# Side-chain preferences of a minibinder against a bacterial ThiS family protein

A phenylalanine on one of the target's strands is the landmark of this site, which also takes in neighbouring loops and a C-terminal tail ending in two glycines. The target is a bacterial ThiS family protein, and the binder is a 65-residue minibinder with two helices. Nothing here is measured: every structure and every effect on binding is a prediction.

Target sequence: MSVRIRVHPLLQELAKDQEIVEIEGENVGECLWNLDKKIPGMAENLFDRNGKLLKHIEIFVNGKTAFPNELTTVVTDGDEISLLILLAGG

Starting binder sequence: SAELRKLAKLYVETLMSLSALMEIHEMSREAEPDGETERRFSAAFSRILGNLGSIARQMERVINQ

A model of the two together, with the target as the first chain:
Amino acid sequence: MSVRIRVHPLLQELAKDQEIVEIEGENVGECLWNLDKKIPGMAENLFDRNGKLLKHIEIFVNGKTAFPNELTTVVTDGDEISLLILLAGG
Amino acid sequence: SAELRKLAKLYVETLMSLSALMEIHEMSREAEPDGETERRFSAAFSRILGNLGSIARQMERVINQ
């Protein structure tokens, strides 16, 4: 067990209306890729084709920004990762 | 119209981002945030407010054609 990912409202339908998904991982990047394994289609909303975090995604861990080294930010059991999408698609 | 429908959808999605930001901001206040976190919140709020204003102006232009 694990880290909690608070899923942005725009992605909650993809996650079957789950606001919180429990995921294993030692850093944000591992957690987000494991999220995609659990919920196919998630990575297309989070990463570009080179595996970099999309520019309009903000990541917070326990309410503190993970910017600018989001994916390598260390997490431990009980931490909460919040996903924020700043730009709606267009 | 299809253009107005697209703009309305974008407006709603932008409001969802505002709602999410407010939840994270509340968590951050309880955790006594650092300055970088406050700068990211400020930038995000400014971006969301700007987007809402821009979308609203575009909707008005479509309505008043």

Each mutant is made from, and compared with, the parent sequence, meaning the best design up to that point. Mutations are always in the binder.

## Helix 1 beside the target's tail

T14N in the binder is expected to raise affinity for the target. Thr14 has no stable contact, whereas Asn14 rests against target Leu87. On helix 2, binder Asn51 gains a hydrogen bond to the backbone of target Gly89, and binder Ile55 packs against the same glycine. Asparagine may help settle the tail where both helices can reach it. T14N joins the parent sequence.

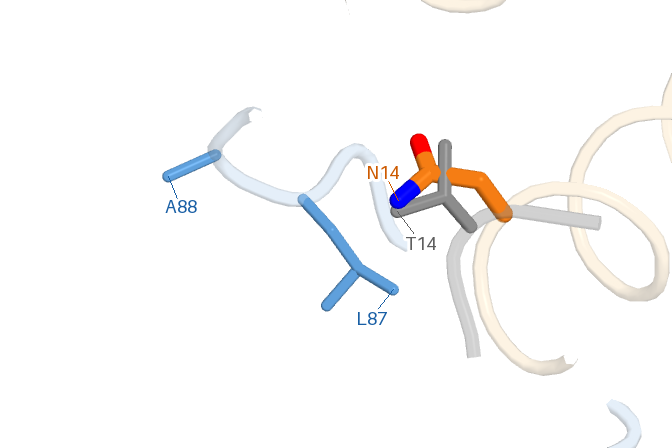
T14N beside target Leu87 and Ala88, with the old side chain in gray, the new one in orange and target residues in blue. These views use one predicted model apiece and draw its polar contacts as dashes; a bond that most other predictions lack is treated as absent in the text.

## The strand face and its edge

The double mutation I24T+R40S is predicted to weaken binding greatly. Binder Ile24, on helix 1, lies against target Phe60 and Ser82. Threonine keeps both and adds target Leu84, which binder Leu21 no longer touches. On helix 2, Arg40 forms a salt bridge with target Glu58 and lies along Thr65 and Phe67, while serine instead touches Phe60 and hydrogen-bonds to Thr65. Binder Arg47 gains a bond to the target Leu86 backbone. The lost charge pair, a polar group beside the aromatic ring, or both could explain the drop.

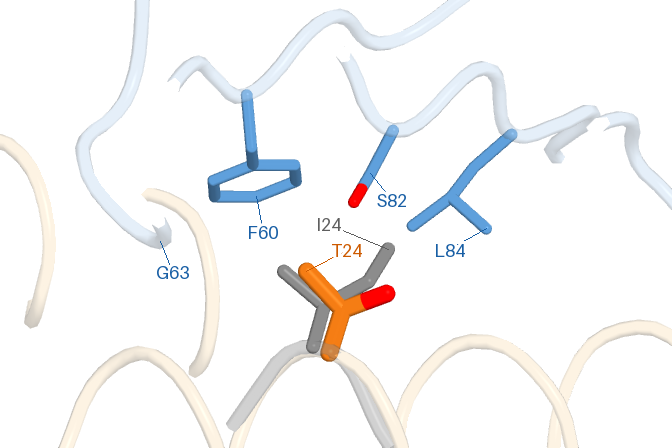
I24T with target Phe60, Gly63, Ser82 and Leu84.

For S17V+D34K, predicted binding is lower. Ser17, on helix 1, hydrogen-bonds to target His8 and the backbone of Ile85. Valine has no hydroxyl for these bonds and simply packs against target His8, Leu84 and Leu87. In the binder's loop, Asp34 touches target Lys64, whereas Lys34 finds no lasting partner, perhaps because the two lysines repel. Either mutation could account for the loss.

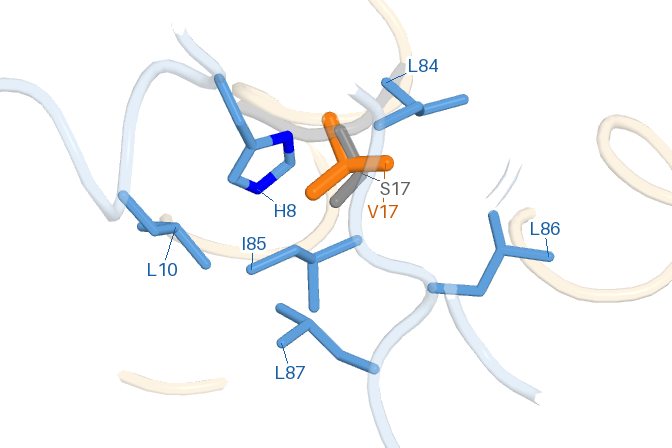
S17V among target His8, Leu84, Ile85 and Leu87.

A20Q+M27Q in helix 1 is expected to lower affinity. The small Ala20 sits against target Pro9, while glutamine reaches to His8 and Leu84 and bonds to the Leu83 backbone. Binder Met27 packs against target Asn62, Gly63 and Glu80, and Gln27 trades this packing for hydrogen bonds to Glu80 and the Gly63 backbone. Binder Ser28 loses its own bond to that backbone. The new bonds may not repay the cost of stripping water from two amides. The parent sequence still carries only T14N.

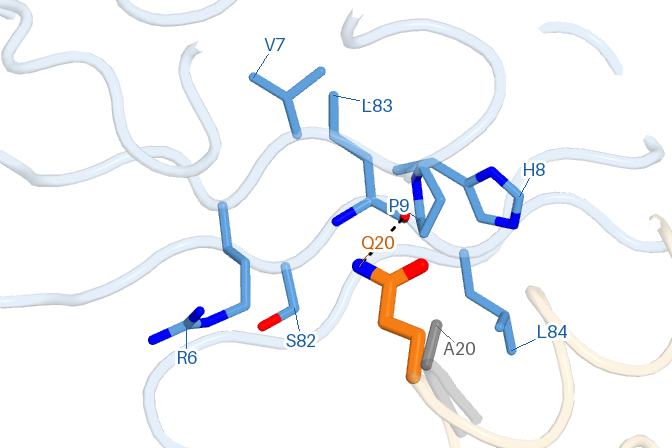
A20Q with target His8, Pro9, Leu83 and Leu84.

## The charged patch at target Arg6 and Glu19

The helix 1 mutation E23I strengthens modelled binding. Glu23 sits near target Glu19, which is also negative. Isoleucine removes that pairing and packs against target Arg6, whose long side chain offers some nonpolar surface. Relief of repulsion and the added packing probably explain the gain, which comes even though binder Ser17 loses its bond to target His8. E23I is carried forward.

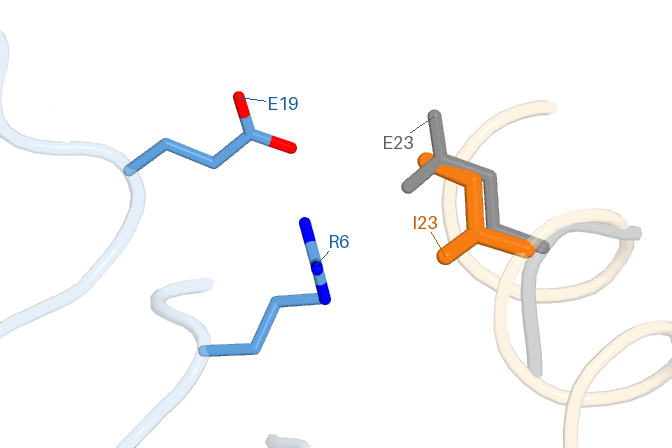
E23I with target Arg6 and Glu19.

For I23R+I24M, computed binding is much lower. Binder Arg23 forms a salt bridge with target Glu19 but also approaches the positive target Arg6, so either charge at this position meets a like charge. Met24 keeps the isoleucine's contacts with target Phe60 and Ser82 and adds Leu84. Elsewhere, binder Leu10, Asn14 and Asp34 let go of target Gly89, Ala88 and Lys64, respectively, while binder Ser17 and Arg47 gain hydrogen bonds. Repulsion at position 23 and a more flexible side chain at 24 are both plausible causes, and neither mutation is kept.

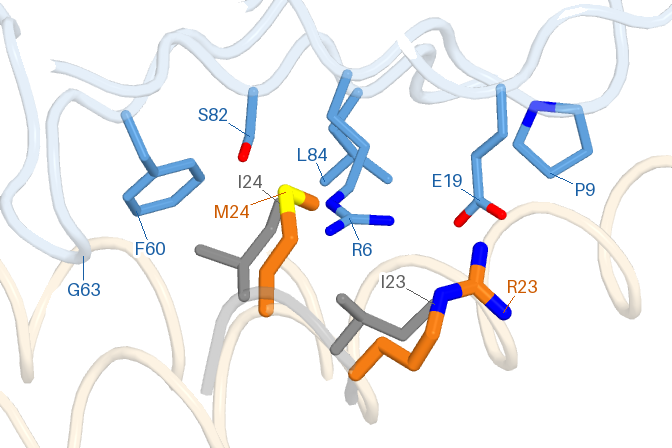
I23R+I24M with target Arg6, Glu19, Phe60, Ser82 and Leu84.

## The Gly63 loop, the terminal glycines and helix 2

M27Q+Q58R is expected to leave affinity about intact. Gln27 again replaces methionine's packing on the target loop with hydrogen bonds to Glu80 and the Gly63 backbone. On helix 2, Gln58 bonds to the target Gly89 backbone, whereas arginine rests against Gly90. Binder Leu10 loses touch with target Gly89. The tolerance of M27Q here hints that A20Q is the costlier half of the earlier pair, though neither is tested alone.

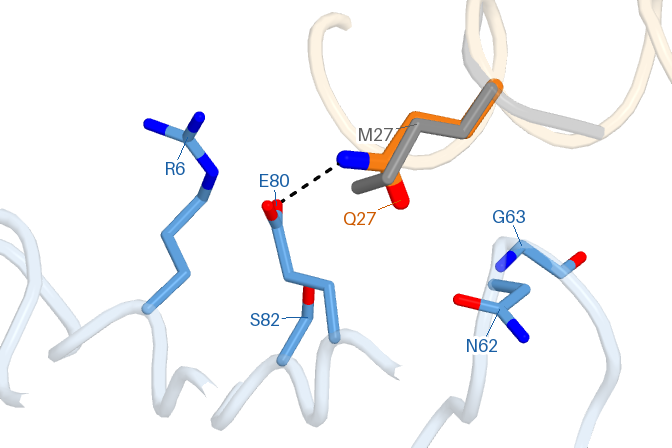
M27Q near target Asn62, Gly63 and Glu80.

The helix 2 mutation S54N leaves predicted binding much as it is. Ser54 only grazes target Gly89, and the longer asparagine hydrogen-bonds to its backbone, while binder Leu10 loses contact with that glycine. An extra bond to a presumably mobile chain end may be worth little.

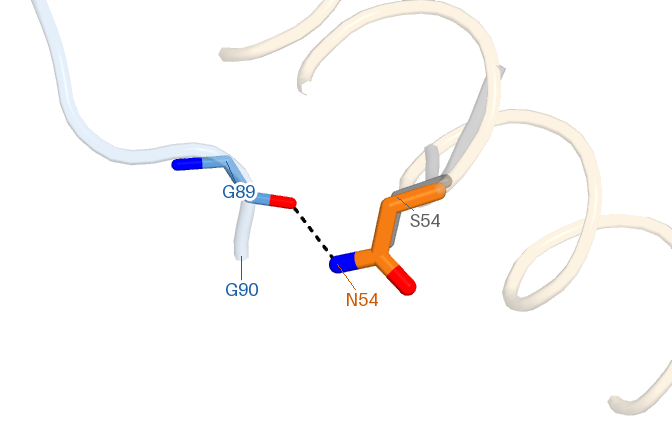
S54N beside target Gly89 and Gly90.

For Q58S, modelled binding is steady. The Gln58 bond to the target Gly89 backbone gives way to bonds from binder Ser58 and Ser54 to the backbone of target Gly90. The end of the tail seems to accept more than one arrangement of polar partners.

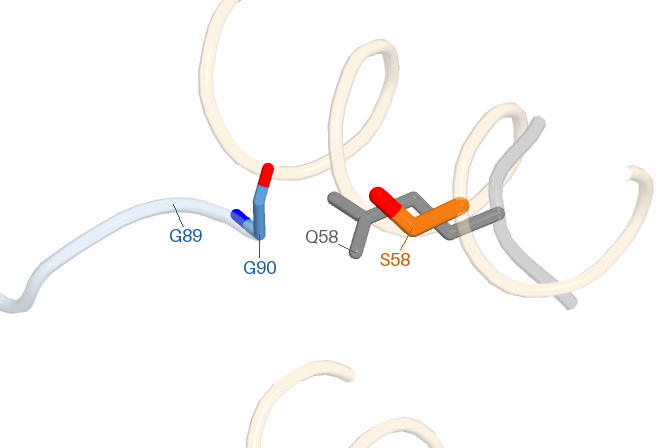
Q58S with target Gly89 and Gly90.

S46A is expected to leave affinity essentially unchanged. Neither serine nor alanine makes a lasting target contact from this helix 2 position. The contact between binder Asp34 and target Lys64 disappears, which suggests that it contributes little. The parent sequence remains T14N+E23I.

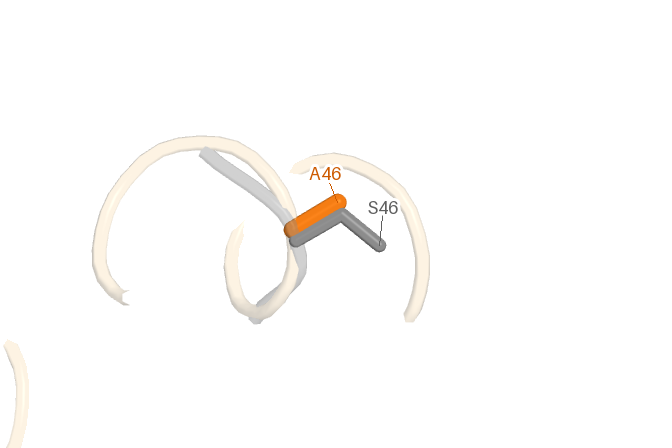
S46A, with no target residue near enough to be drawn.

## Around target Phe60 and Leu86

The two-helix mutant I24N+R47W is predicted to weaken binding sharply. Asn24 still touches target Phe60 but exchanges Ser82 for Gly63. Trp47 keeps arginine's bond to the target Leu87 backbone, while its packing shifts from Leu86 to Leu87 and Ala88. Binder Phe41 comes away from target Phe60, and binder Leu10 and Asn14 lose contacts with the tail, although binder Ala20 gains target Leu84. Every mutant that replaces Ile24 fares far worse, suggesting that its branched, nonpolar shape suits the strand face. Each carries a second mutation, however, so this remains an inference.

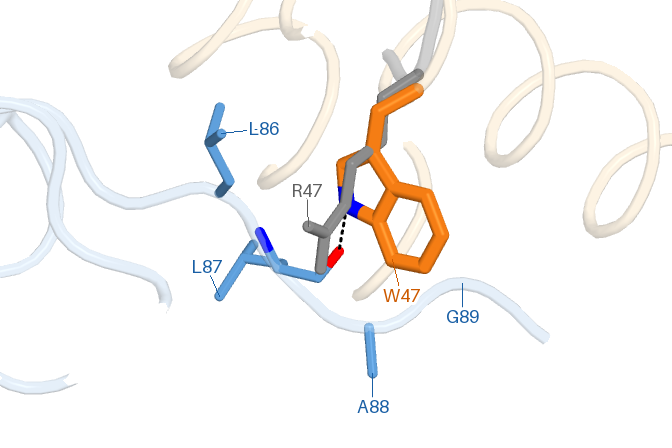
R47W along target Leu86, Leu87, Ala88 and Gly89.

For K6R+F41I, predicted binding is higher. On helix 1, binder Lys6 has no stable contact, and arginine there only brushes target Gly90. On helix 2, Ile41 packs against target Phe60, as Phe41 does. Binder Ser17 regains its bond to target His8, and binder Ala44 loses contact with target Leu86. The smaller isoleucine may fit the ring more comfortably, but the contacts do not clearly explain the gain or assign it to one mutation. Both enter the parent sequence.

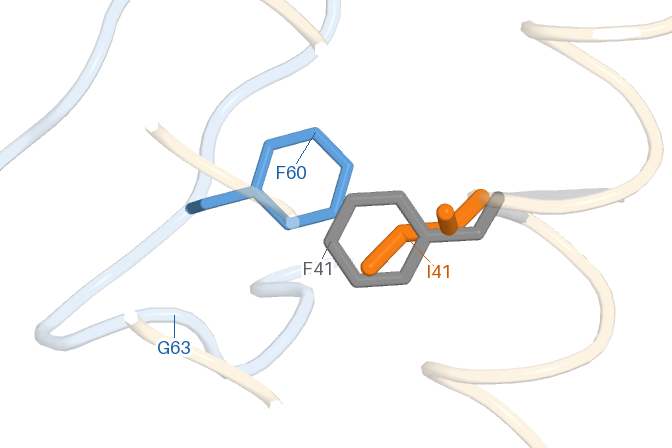
F41I beside target Phe60 and Gly63.

## The glycines at the margins of the site

S28Q in helix 1 is expected to leave affinity about the same. Serine and glutamine both rest against target Gly63, and the longer side chain picks up no further partner.

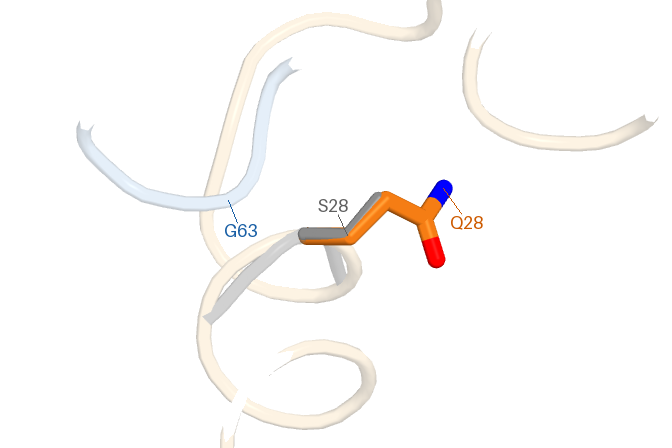
S28Q next to target Gly63.

The helix 2 mutation Q58S, now on the updated parent sequence, leaves computed binding roughly as it is. The bond to the target Gly89 backbone is lost and Ser58 only skims Gly90. Binder Ser54 gains a bond to the target Gly90 backbone, which may compensate.

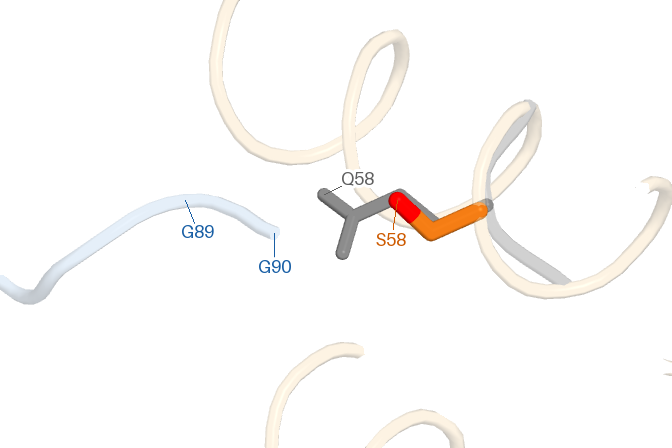
Q58S near target Gly89 and Gly90.

For E30R+Q58R, predicted binding holds steady. Position 30, on helix 1, has no lasting target contact with either charge. Arg58 exchanges glutamine's bond to target Gly89 for packing and a backbone bond at Gly90, apparently an even trade.

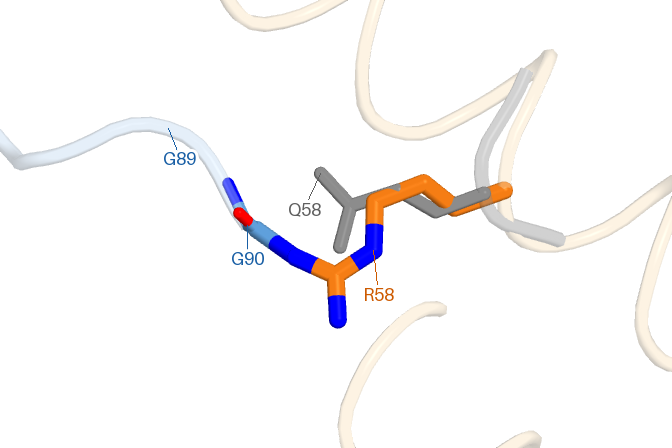
Q58R with target Gly89 and Gly90.

R29Q+Q58R is expected to leave affinity largely intact. Neither arginine nor glutamine at position 29 of helix 1 engages the target consistently, and Arg58 makes the same shift from target Gly89 to Gly90. The parent sequence is unchanged.

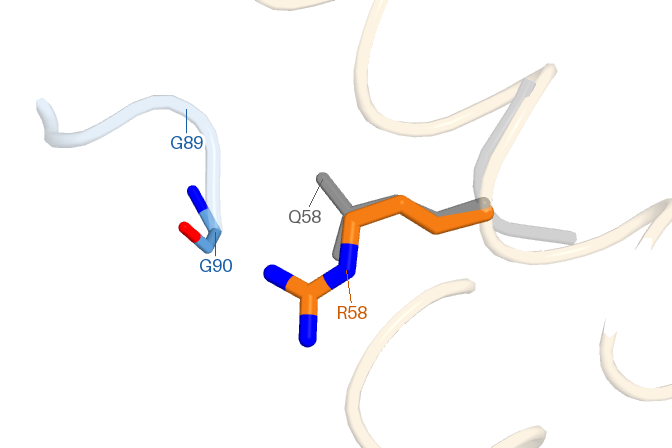
Q58R beside target Gly89 and Gly90.

## The interface as a whole

The best design of the series carries K6R+T14N+E23I+F41I. It ranks far above the starting sequence in predicted binding, and its interface is modelled with confidence.

Final binder sequence: SAELRRLAKLYVENLMSLSALMIIHEMSREAEPDGETERRISAAFSRILGNLGSIARQMERVINQ

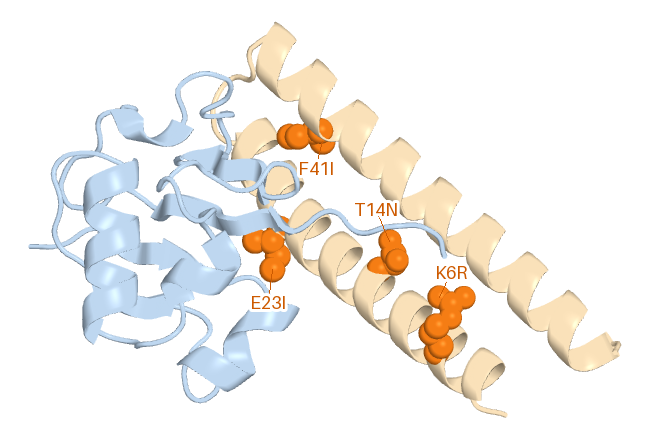
The whole final complex, with the target in pale blue, the binder in pale orange and side chains that differ from the start as orange spheres.

On the strand face, the predictions favor branched, nonpolar side chains against target Phe60, with isoleucine at binder positions 24 and 41. Around this core, the best design keeps Arg40 paired with target Glu58, Ser17 bonded to target His8 and the Ile85 backbone, and a small Ala20 against target Pro9. The evidence for all five positions comes from double mutants.

Single mutants support two further preferences: an uncharged, nonpolar residue at binder position 23, near target Arg6 and Glu19, and asparagine at position 14, which meets target Leu87 and the Ala88 backbone. Binder Arg47, Ile48, Asn51 and Ile55 line the same tail. Binder positions 28, 29, 30, 46, 54 and 58 tolerate the mutations tried, and rearranging hydrogen bonds at the terminal glycines from 54 or 58 brings no clear predicted gain.

The predictions favor avoiding either charge at position 23, polar or more flexible replacements for Ile24, bulkier residues at 20 and 47, and the loss of the Ser17 hydroxyl or the Arg40 salt bridge.